Q: The target is a fucolectin-6-like protein from Galeoidea, possibly a single domain of it, and the binder is an 89-residue minibinder.

Target sequence: MEWLQLYTTACLCLLAQTQRTAVRNVALNGVATQSSNRHTAAEAIDGRMRDYSCSSTKVEADPWWRVDLREKHQIAAIKIANSQSADKAGIYGAEIHIGDSNRNHGNDNPKCATVGRIGLGDTKTFDCRGMQGRYVNIIRPGKKHLTLCEVVVLGQPLFVIKNCE

Starting binder: DYSDEEIIVRFLLTTQPNAKAAKLVLKNSENKKILKSYAKKKGKTVKDLEKIMKITVKLGFSPDMSKKEQLKQIKKKLKIADKLLKEDD

This is the structural model for those sequences.
């Protein structure tokens, strides 16, 4: 009885640790916030790549969007889907920042990339090379709005290997 | 520019903190599918990718490293991985 229970507990622990190594869209379980709301921040991480499910800020100075991944992750890549509508689009010149600091909402964390052109309705992938962070921020400098139709965060939790005993 | 698959594989090959983590990555079915697909395209096997991962793990990770030092280490690991992926027998 106890030996079988210890074996079963060790197997479940190993399975859980193995599952955490998958490179997945870790934004799906995150908490999104943004500097202002025309459309809610969560629309950018609901797993829908469709045009009409987008986050959007008001026109303001340095609008930003952030996802809190709830724990520190290693980030392989960020994918961003642009709007199909030119009138709604608002991504050109945005910056992607990844890190652990809440200072300035996380916008001062290290930069992964600057977003250049993404075609209307297109998705672009930004290589983040394993940068570590709990927060992923997208900020568009200047008096503009920020629209994100989907943000995918490909990564894995930064984990400490535990003995499954 | 690297494809999504190539970015993920290069990430998996270079970011494992120790041998135990590397073993768990290789046991995960989703990671293994990506590694196998990439290896086939490169004329390699998953065993070849595991060998690269073992080499990059040996370069180590120190909890005392600054973020700048960590990024420099990752760049070094990427150079090694890229070289080994291009080597033919």
């Amino acid at each position: 009885m106890e030996w079988l229970q210890l074996y079963t507990t060790a197997c479940l622990c190993l399975l859980a640790q193995t599952q955490r190594t998958a490179v997945r869209n870790v934004a799906l379980n995150g908490v999104a916030t943004q500097s202002s709301n025309r459309h809610t921040a969560a629309e950018a991480i609901d797993g829908r790549m469709r045009d009409y499910s987008c986050s959007s800020t008001k026109v303001e100075a340095d609008p930003w969007w952030r996802v809190d991944l709830r724990e520190k992750h290693q980030i392989a890549a960020i994918k961003i889907a642009n709007s199909q509508s030119a009138d709604k689009a608002g991504i050109y010149g945005a910056e992607i920042h990844i890190g652990d600091s809440n200072r300035n909402h996380g916008n001062d964390n290290p930069k992964c990339a600057t977003v250049g052109r993404i075609g209307l309705g297109d998705t672009k992938t930004f290589d983040c090379r394993g940068m570590q962070g709990r927060y992923v921020n997208i900020i568009r400098p200047g008096k503009k709005h920020l629209t994100l139709c989907e943000v995918v965060v490909l990564g894995q939790p930064l984990f400490v290997i535990k003995n499954c005993e | 520019d690297y494809s999504d698959e190539e970015i993920i594989v290069r990430f998996l090959l270079t970011t494992q903190p120790n041998a135990k983590a590397a073993k768990l990555v290789l046991k995960n079915s989703e990671n293994k599918k990506i590694l196998k697909s990439y290896a086939k395209k490169k004329g390699k096997t998953v065993k070849d990718l595991e060998k690269i991962m073992k080499i990059t793990v040996k370069l180590g990770f120190s909890p005392d490293m600054s973020k700048k030092e960590q990024l420099k280490q990752i760049k070094k690991k990427l150079k090694i991985a890229d070289k080994l992926l291009k080597e033919d027998d």

How does the starting design sit?

A: Every structure and outcome here is computed, with no binding measurements behind it. On binder helix 1, F11 nestles among target V23, Q74, I75, A76, G130 and Q156. Binder I8 and L12 meet target V23, and binder I7 meets target D127. Binder D4 forms a salt bridge with target K79 and a hydrogen bond to target T125. Helix 2 lies along target T18, T21, F159 and I161, while binder N31, in helix 3, hydrogen-bonds to target T21 and the backbone of V23. This design is the reference until a mutant beats it.

Q: What does the binder substitution A21P do?

A: It comes out far behind in the prediction. Binder A21 rests against target F159 and I161, whereas the mutant cannot be placed reliably. Proline restricts the backbone and lacks an amide hydrogen, which may unsettle helix 2 in this sequence context.

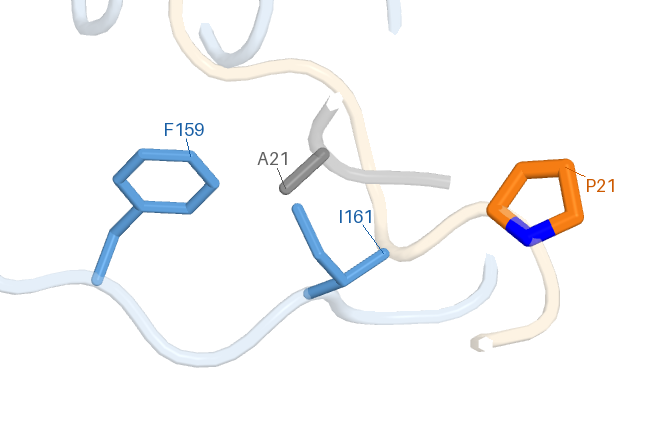
A21P is overlaid on the reference pose near target F159 and I161, with the old side chain gray, the new one orange and target residues blue. Each close-up shows one of several predicted models, with close polar atoms joined by dashes; only those that persist from model to model count as bonds in the text.

Q: What about I8Y+S62V+D64F+I80V?

A: It comes out about level, so the reference stays. Binder Y8 meets target V23 as isoleucine does, and loop residue V62 only grazes target Q132. Binder positions 64 and 80 have no lasting contact before or after. Gains elsewhere, including at target Q74, come with losses such as binder L12 against target V23.

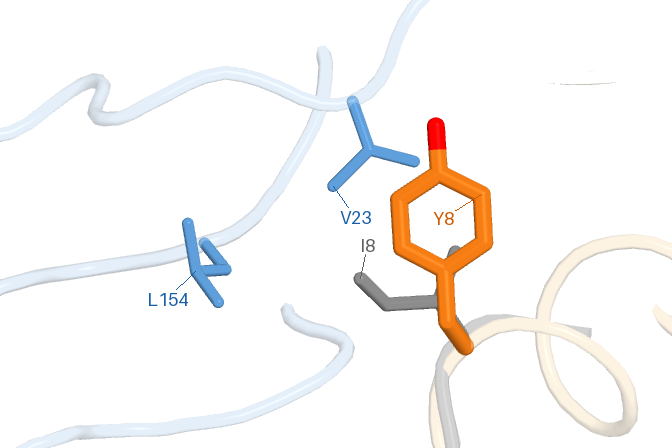
I8Y is shown beside target V23 and L154.

Q: And I8V alone?

A: It is expected to make little difference and is not kept. The smaller valine still reaches target V23, suggesting that this spot accepts hydrophobic side chains of varied size.

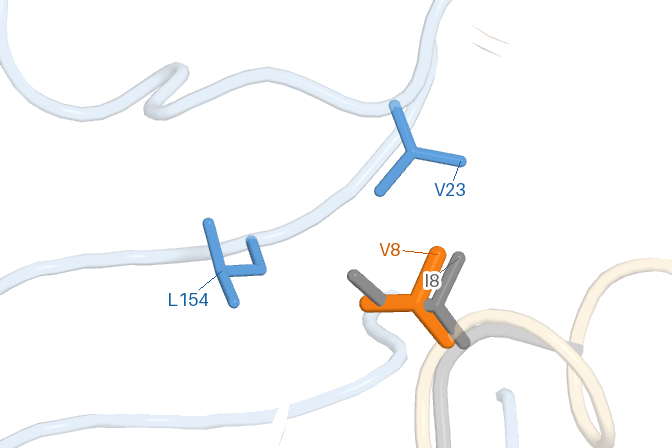
I8V is shown beside target V23 and L154.

Q: How does K67P+K75E fare?

A: It comes out ahead in the prediction and becomes the reference. In helix 5, binder position 67 gives up a glancing contact with target D100, while position 75, previously unengaged, gains a salt bridge to target R129. Binder I7 also reaches target A76, and binder Q70 bonds to target Q132. Swapping a positive charge for a negative one near arginine plausibly helps, but neither substitution is tested alone.

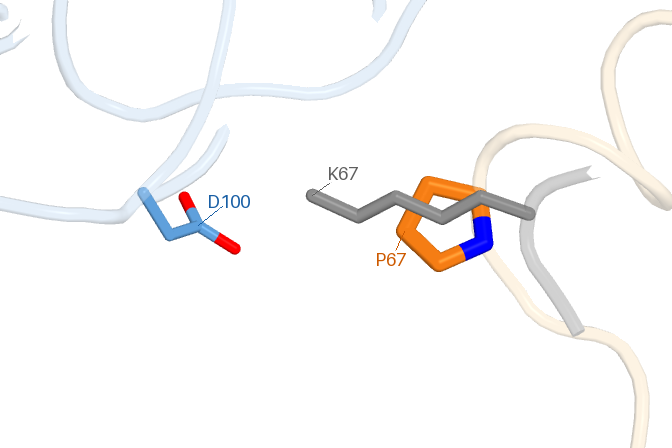
K67P is shown with target D100.

Q: What does Y38F do?

A: It is expected to help and is carried forward. This helix 3 residue loses its hydroxyl, but neither version holds a target contact. Binder Q70 adds some packing against target Q132, though the contacts do not really explain the gain.

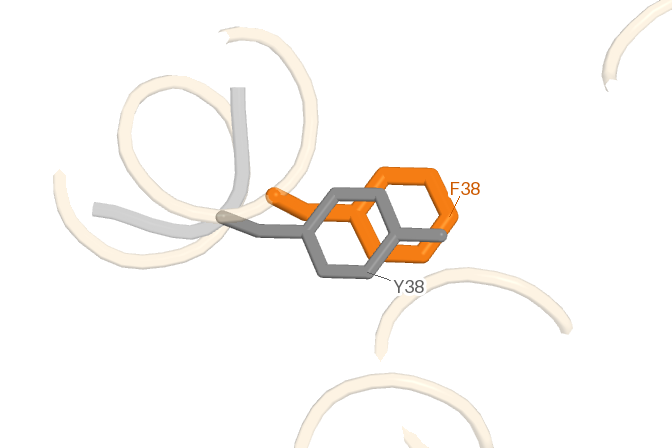
Y38F is shown with no target residue near enough to draw.

Q: And A21P on this reference?

A: It is expected to hurt and is dropped. Proline touches target I161 just as alanine does, but other contacts vanish: binder F61 with target L158, binder P63 with target K72, and binder L78 with target R129. The cost may be an indirect shift in how the binder sits.

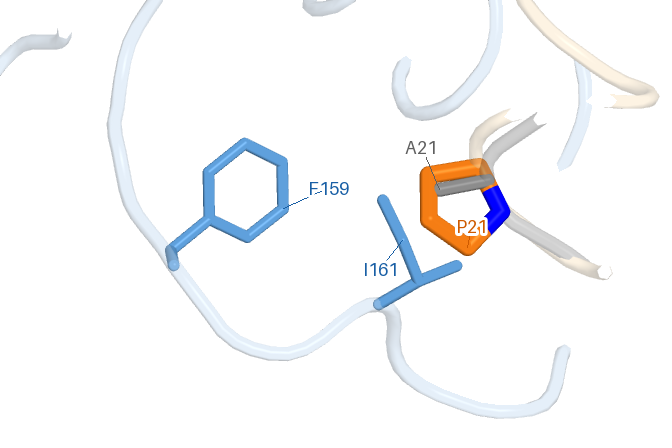
A21P is shown near target F159 and I161.

Q: What about F11Y+N31Q+P63Y+Q70T?

A: This mutant falls far behind in the prediction. Binder Y11 gains a hydrogen bond to target Q156 but loses target I75. Binder Q31 trades the bonds to target T21 for contact with A22 and the V23 backbone. Loop residue Y63 leans on target R129 instead of bonding to K72, and binder T70 lets go of target Q132. Binder I8 and L12 also leave target V23, so no single cause stands out.

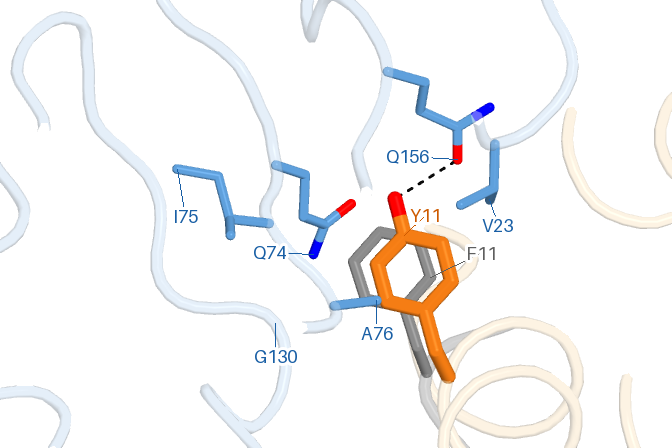
F11Y is shown among target V23, Q74, I75, A76, G130 and Q156.

Q: And F11N by itself?

A: It is expected to hurt badly. Of the target pocket surrounding the phenylalanine, asparagine reaches only A76. A small polar side chain probably cannot replace the broad nonpolar surface that the ring buries.

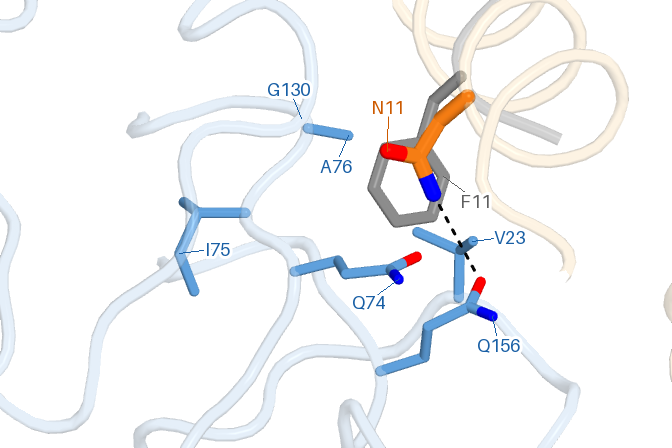
F11N is shown among target V23, Q74, I75, A76, G130 and Q156.

Q: How does L24I do?

A: It comes out behind in the prediction. This helix 2 residue shifts from target Q17 and I161 to T18 and F159. Binder R10 loses the salt bridge it makes to target D127 in the reference, and binder N31 loses a bond to target T21. Isoleucine branches closer to the backbone, which may change how the helix rests.

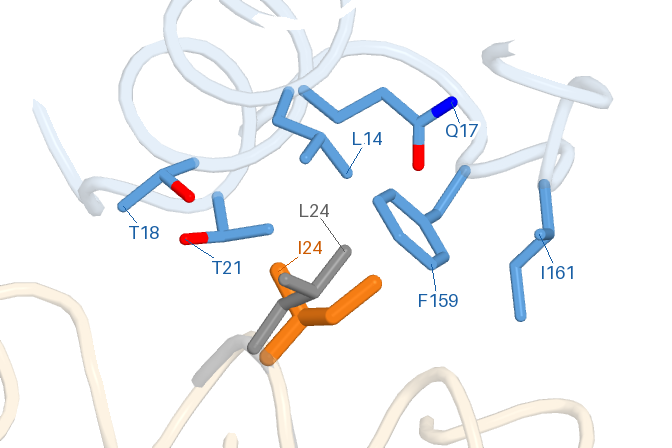
L24I is shown with target L14, Q17, T18, T21, F159 and I161.

Q: What about F11W+T15L+L24M+K27G?

A: The prediction puts it far behind, with no dependable binding pose. In the reference, binder F11 fills its pocket, loop residue T15 bonds to target Q74, binder L24 meets target Q17 and I161, and binder K27 brushes target T18. Tryptophan may be too bulky and glycine may loosen helix 2, but their effects cannot be separated.

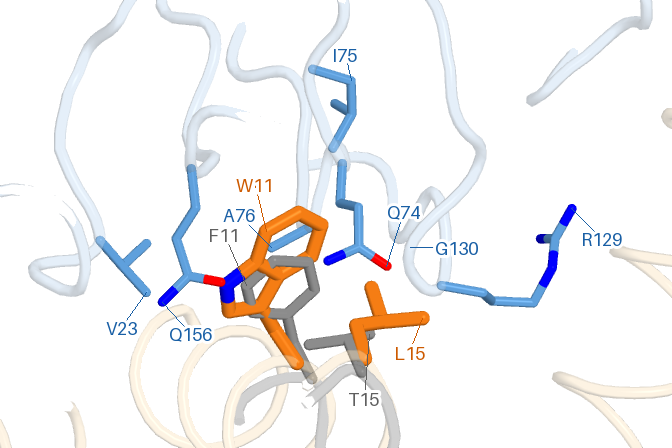
F11W and T15L are overlaid on the reference pose near target V23, Q74, I75, A76, R129, G130 and Q156.

Q: And N31Q+Q70D+L71F+L78V?

A: It is expected to hurt greatly. Binder Q31 again leaves target T21 for A22 and V23, and binder L24, V25 and N28 lose contacts nearby. In helix 5, D70 keeps target Q132 and F71 adds target R129 to its contact with M131, but the shorter V78 no longer reaches R129. Glutamine's extra length may push that part of the binder away, though it is never tested alone.

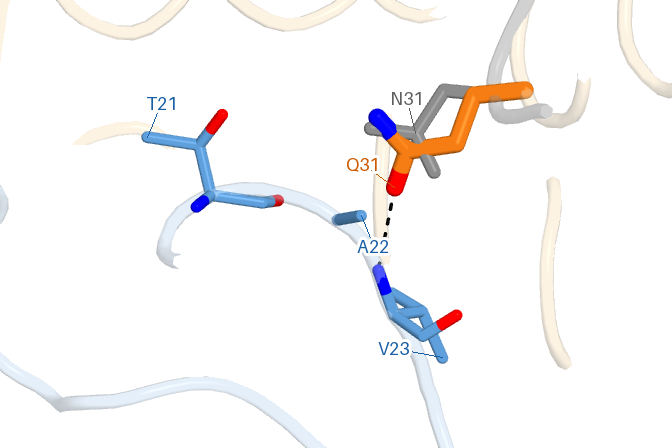
N31Q is shown beside target T21, A22 and V23.

Q: How does P17E+K20R+E30D+N31F fare?

A: It lands far behind in the prediction, and its placement is uncertain. In the reference, binder P17 is an unengaged loop residue, binder K20 lies against target I161, and binder E30 skims target A22. Phenylalanine's side chain cannot reproduce the hydrogen bonds from binder N31 to target T21, which is one possible cause.

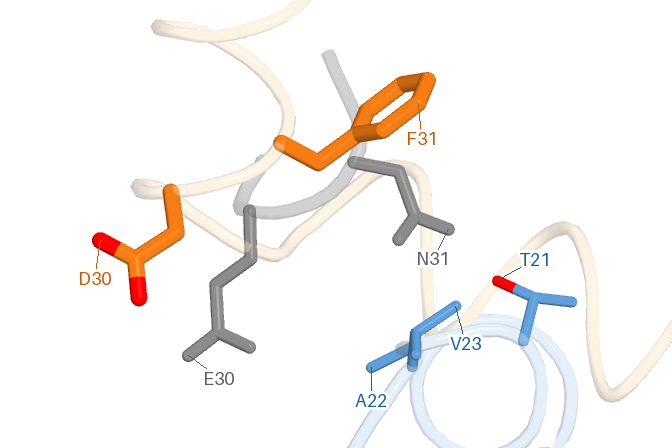
N31F and E30D are overlaid on the reference pose beside target T21, A22 and V23.

Q: What does R10K do?

A: It is expected to hurt severely. This helix 1 position loses its salt bridge to target D127, and a new bond from binder K20 to the target K162 backbone does not compensate. The charge is unchanged, so arginine's reach and forked hydrogen-bonding tip probably matter.

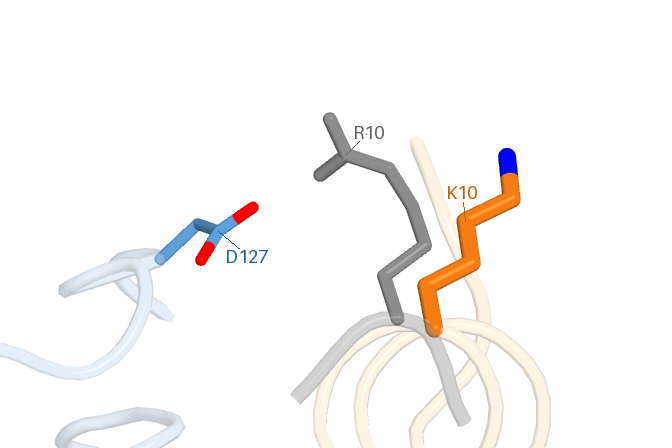
R10K is shown with target D127.

Q: And R10K+N31D?

A: This too comes out far behind, with no trustworthy predicted pose. It alters the binder's partners for both target D127 and target T21. Aspartate cannot donate hydrogen bonds as asparagine's amide does, but R10K is already costly alone, so the share of N31D is unknown.

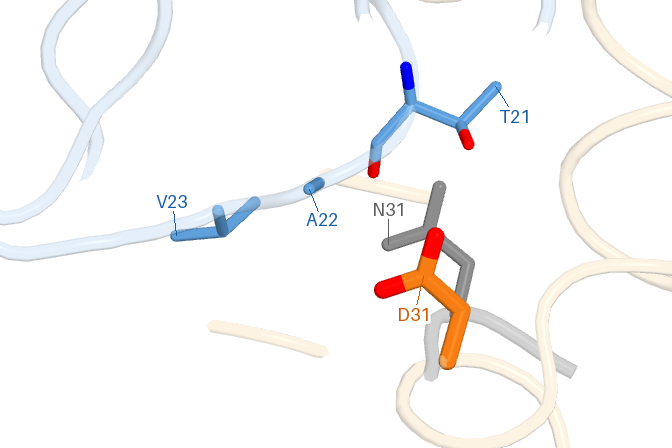
N31D is shown beside target T21, A22 and V23.

Q: What about D4Q?

A: The prediction is about even, so D4 stays. Glutamine replaces the salt bridge to target K79 with a hydrogen bond and packing, and touches target L154 instead of T125. A negative charge seems dispensable here.

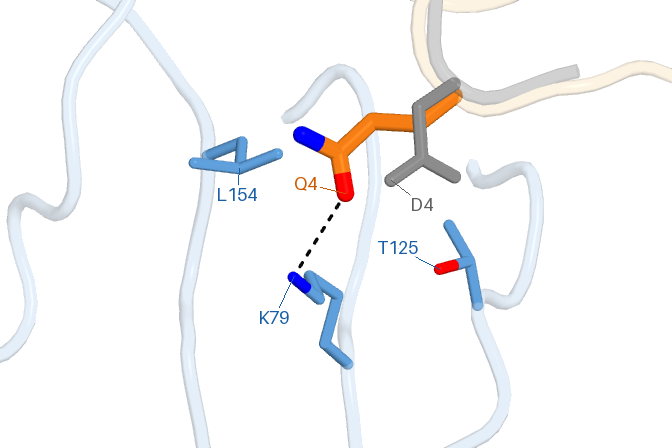
D4Q is shown with target K79, T125 and L154.

Q: How does A21P+K32Q+V57L+L71Q do?

A: It comes out ahead in the prediction and becomes the reference. Binder Q71 keeps leucine's contact with target M131 and adds a hydrogen bond to the target R129 backbone. Binder P21 still meets target I161, while positions 32 and 57, in helices 3 and 4, remain unengaged. Some contacts with target Q17, T21 and Q74 are lost. The new bond is a plausible benefit, but it is not isolated. Since A21P alone hurts, its companions may offset or accommodate it.

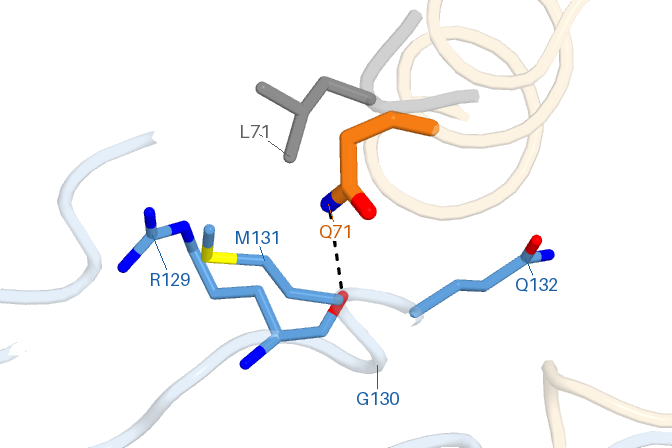
L71Q is shown with target R129, G130, M131 and Q132.

Q: What about D4Q+Q16W+N31Y+Q70N?

A: It is expected to hurt a great deal. Binder Q4 trades the salt bridge to target K79 for a hydrogen bond. Loop residue W16 lies against target Q156 and F159 but loses the bond to Q156, and binder N70 hardly reaches target Q132. Binder Y31 gains contacts across target T21, A22, V23 and Q156, yet binder L12 and K20 lose their packing. The bulky rings may gain local contacts at the expense of the overall fit.

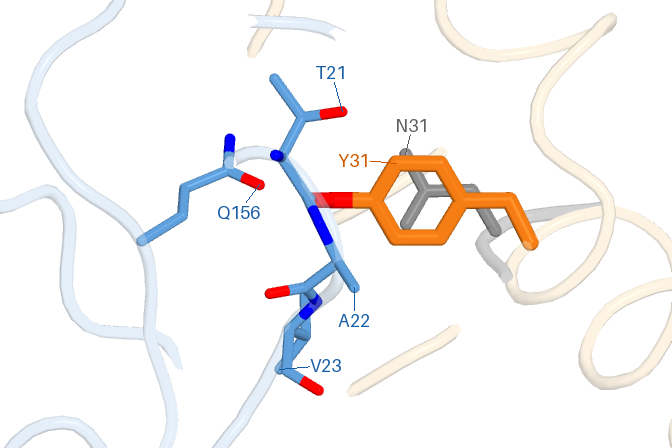
N31Y is shown with target T21, A22, V23 and Q156.

Q: And D4P+F11V+Q70N+Q71L?

A: It comes out far behind, and the prediction settles on no clear pose. Proline cannot form the salt bridge to target K79, valine probably underfills the F11 pocket, asparagine may fall short of target Q132, and leucine's side chain cannot bond to the target R129 backbone. Any of these could contribute.

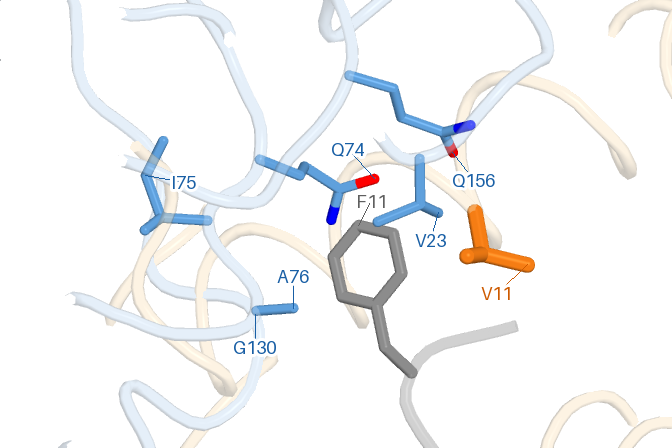
F11V is overlaid on the reference pose among target V23, Q74, I75, A76, G130 and Q156.

Q: Which design is best overall?

A: The one carrying A21P+K32Q+Y38F+V57L+K67P+L71Q+K75E comes out far ahead of the start, with a confidently predicted interface.

Final binder: DYSDEEIIVRFLLTTQPNAKPAKLVLKNSENQKILKSFAKKKGKTVKDLEKIMKITLKLGFSPDMSPKEQQKQIEKKLKIADKLLKEDD

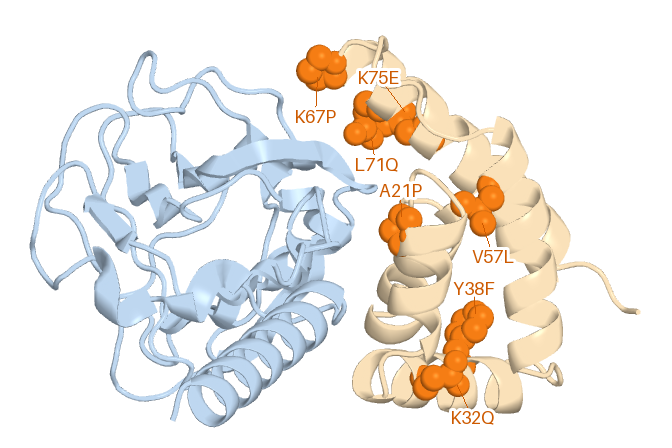
The whole final complex is shown with the target pale blue, the binder pale orange and side chains that differ from the start as orange spheres.

Q: What does this target want from a binder?

A: The predictions most clearly favor phenylalanine at binder position 11, in the pocket around target I75 and A76, and arginine at 10, facing target D127. Single substitutions also favor leucine over isoleucine at 24 and phenylalanine over tyrosine at 38.

Evidence from combined substitutions is less certain. It favors asparagine at binder position 31 for the backbone of target T21 and V23. It also favors a helix 5 that offers Q70, Q71, E75 and L78 to the target stretch from R129 to Q132, combining hydrogen bonds, a negative charge and nonpolar packing.

Binder position 8 tolerates valine or tyrosine, and position 4 tolerates glutamine. The predictions argue against shrinking F11, treating lysine as a stand-in for R10, enlarging N31, or introducing proline at 21 on its own.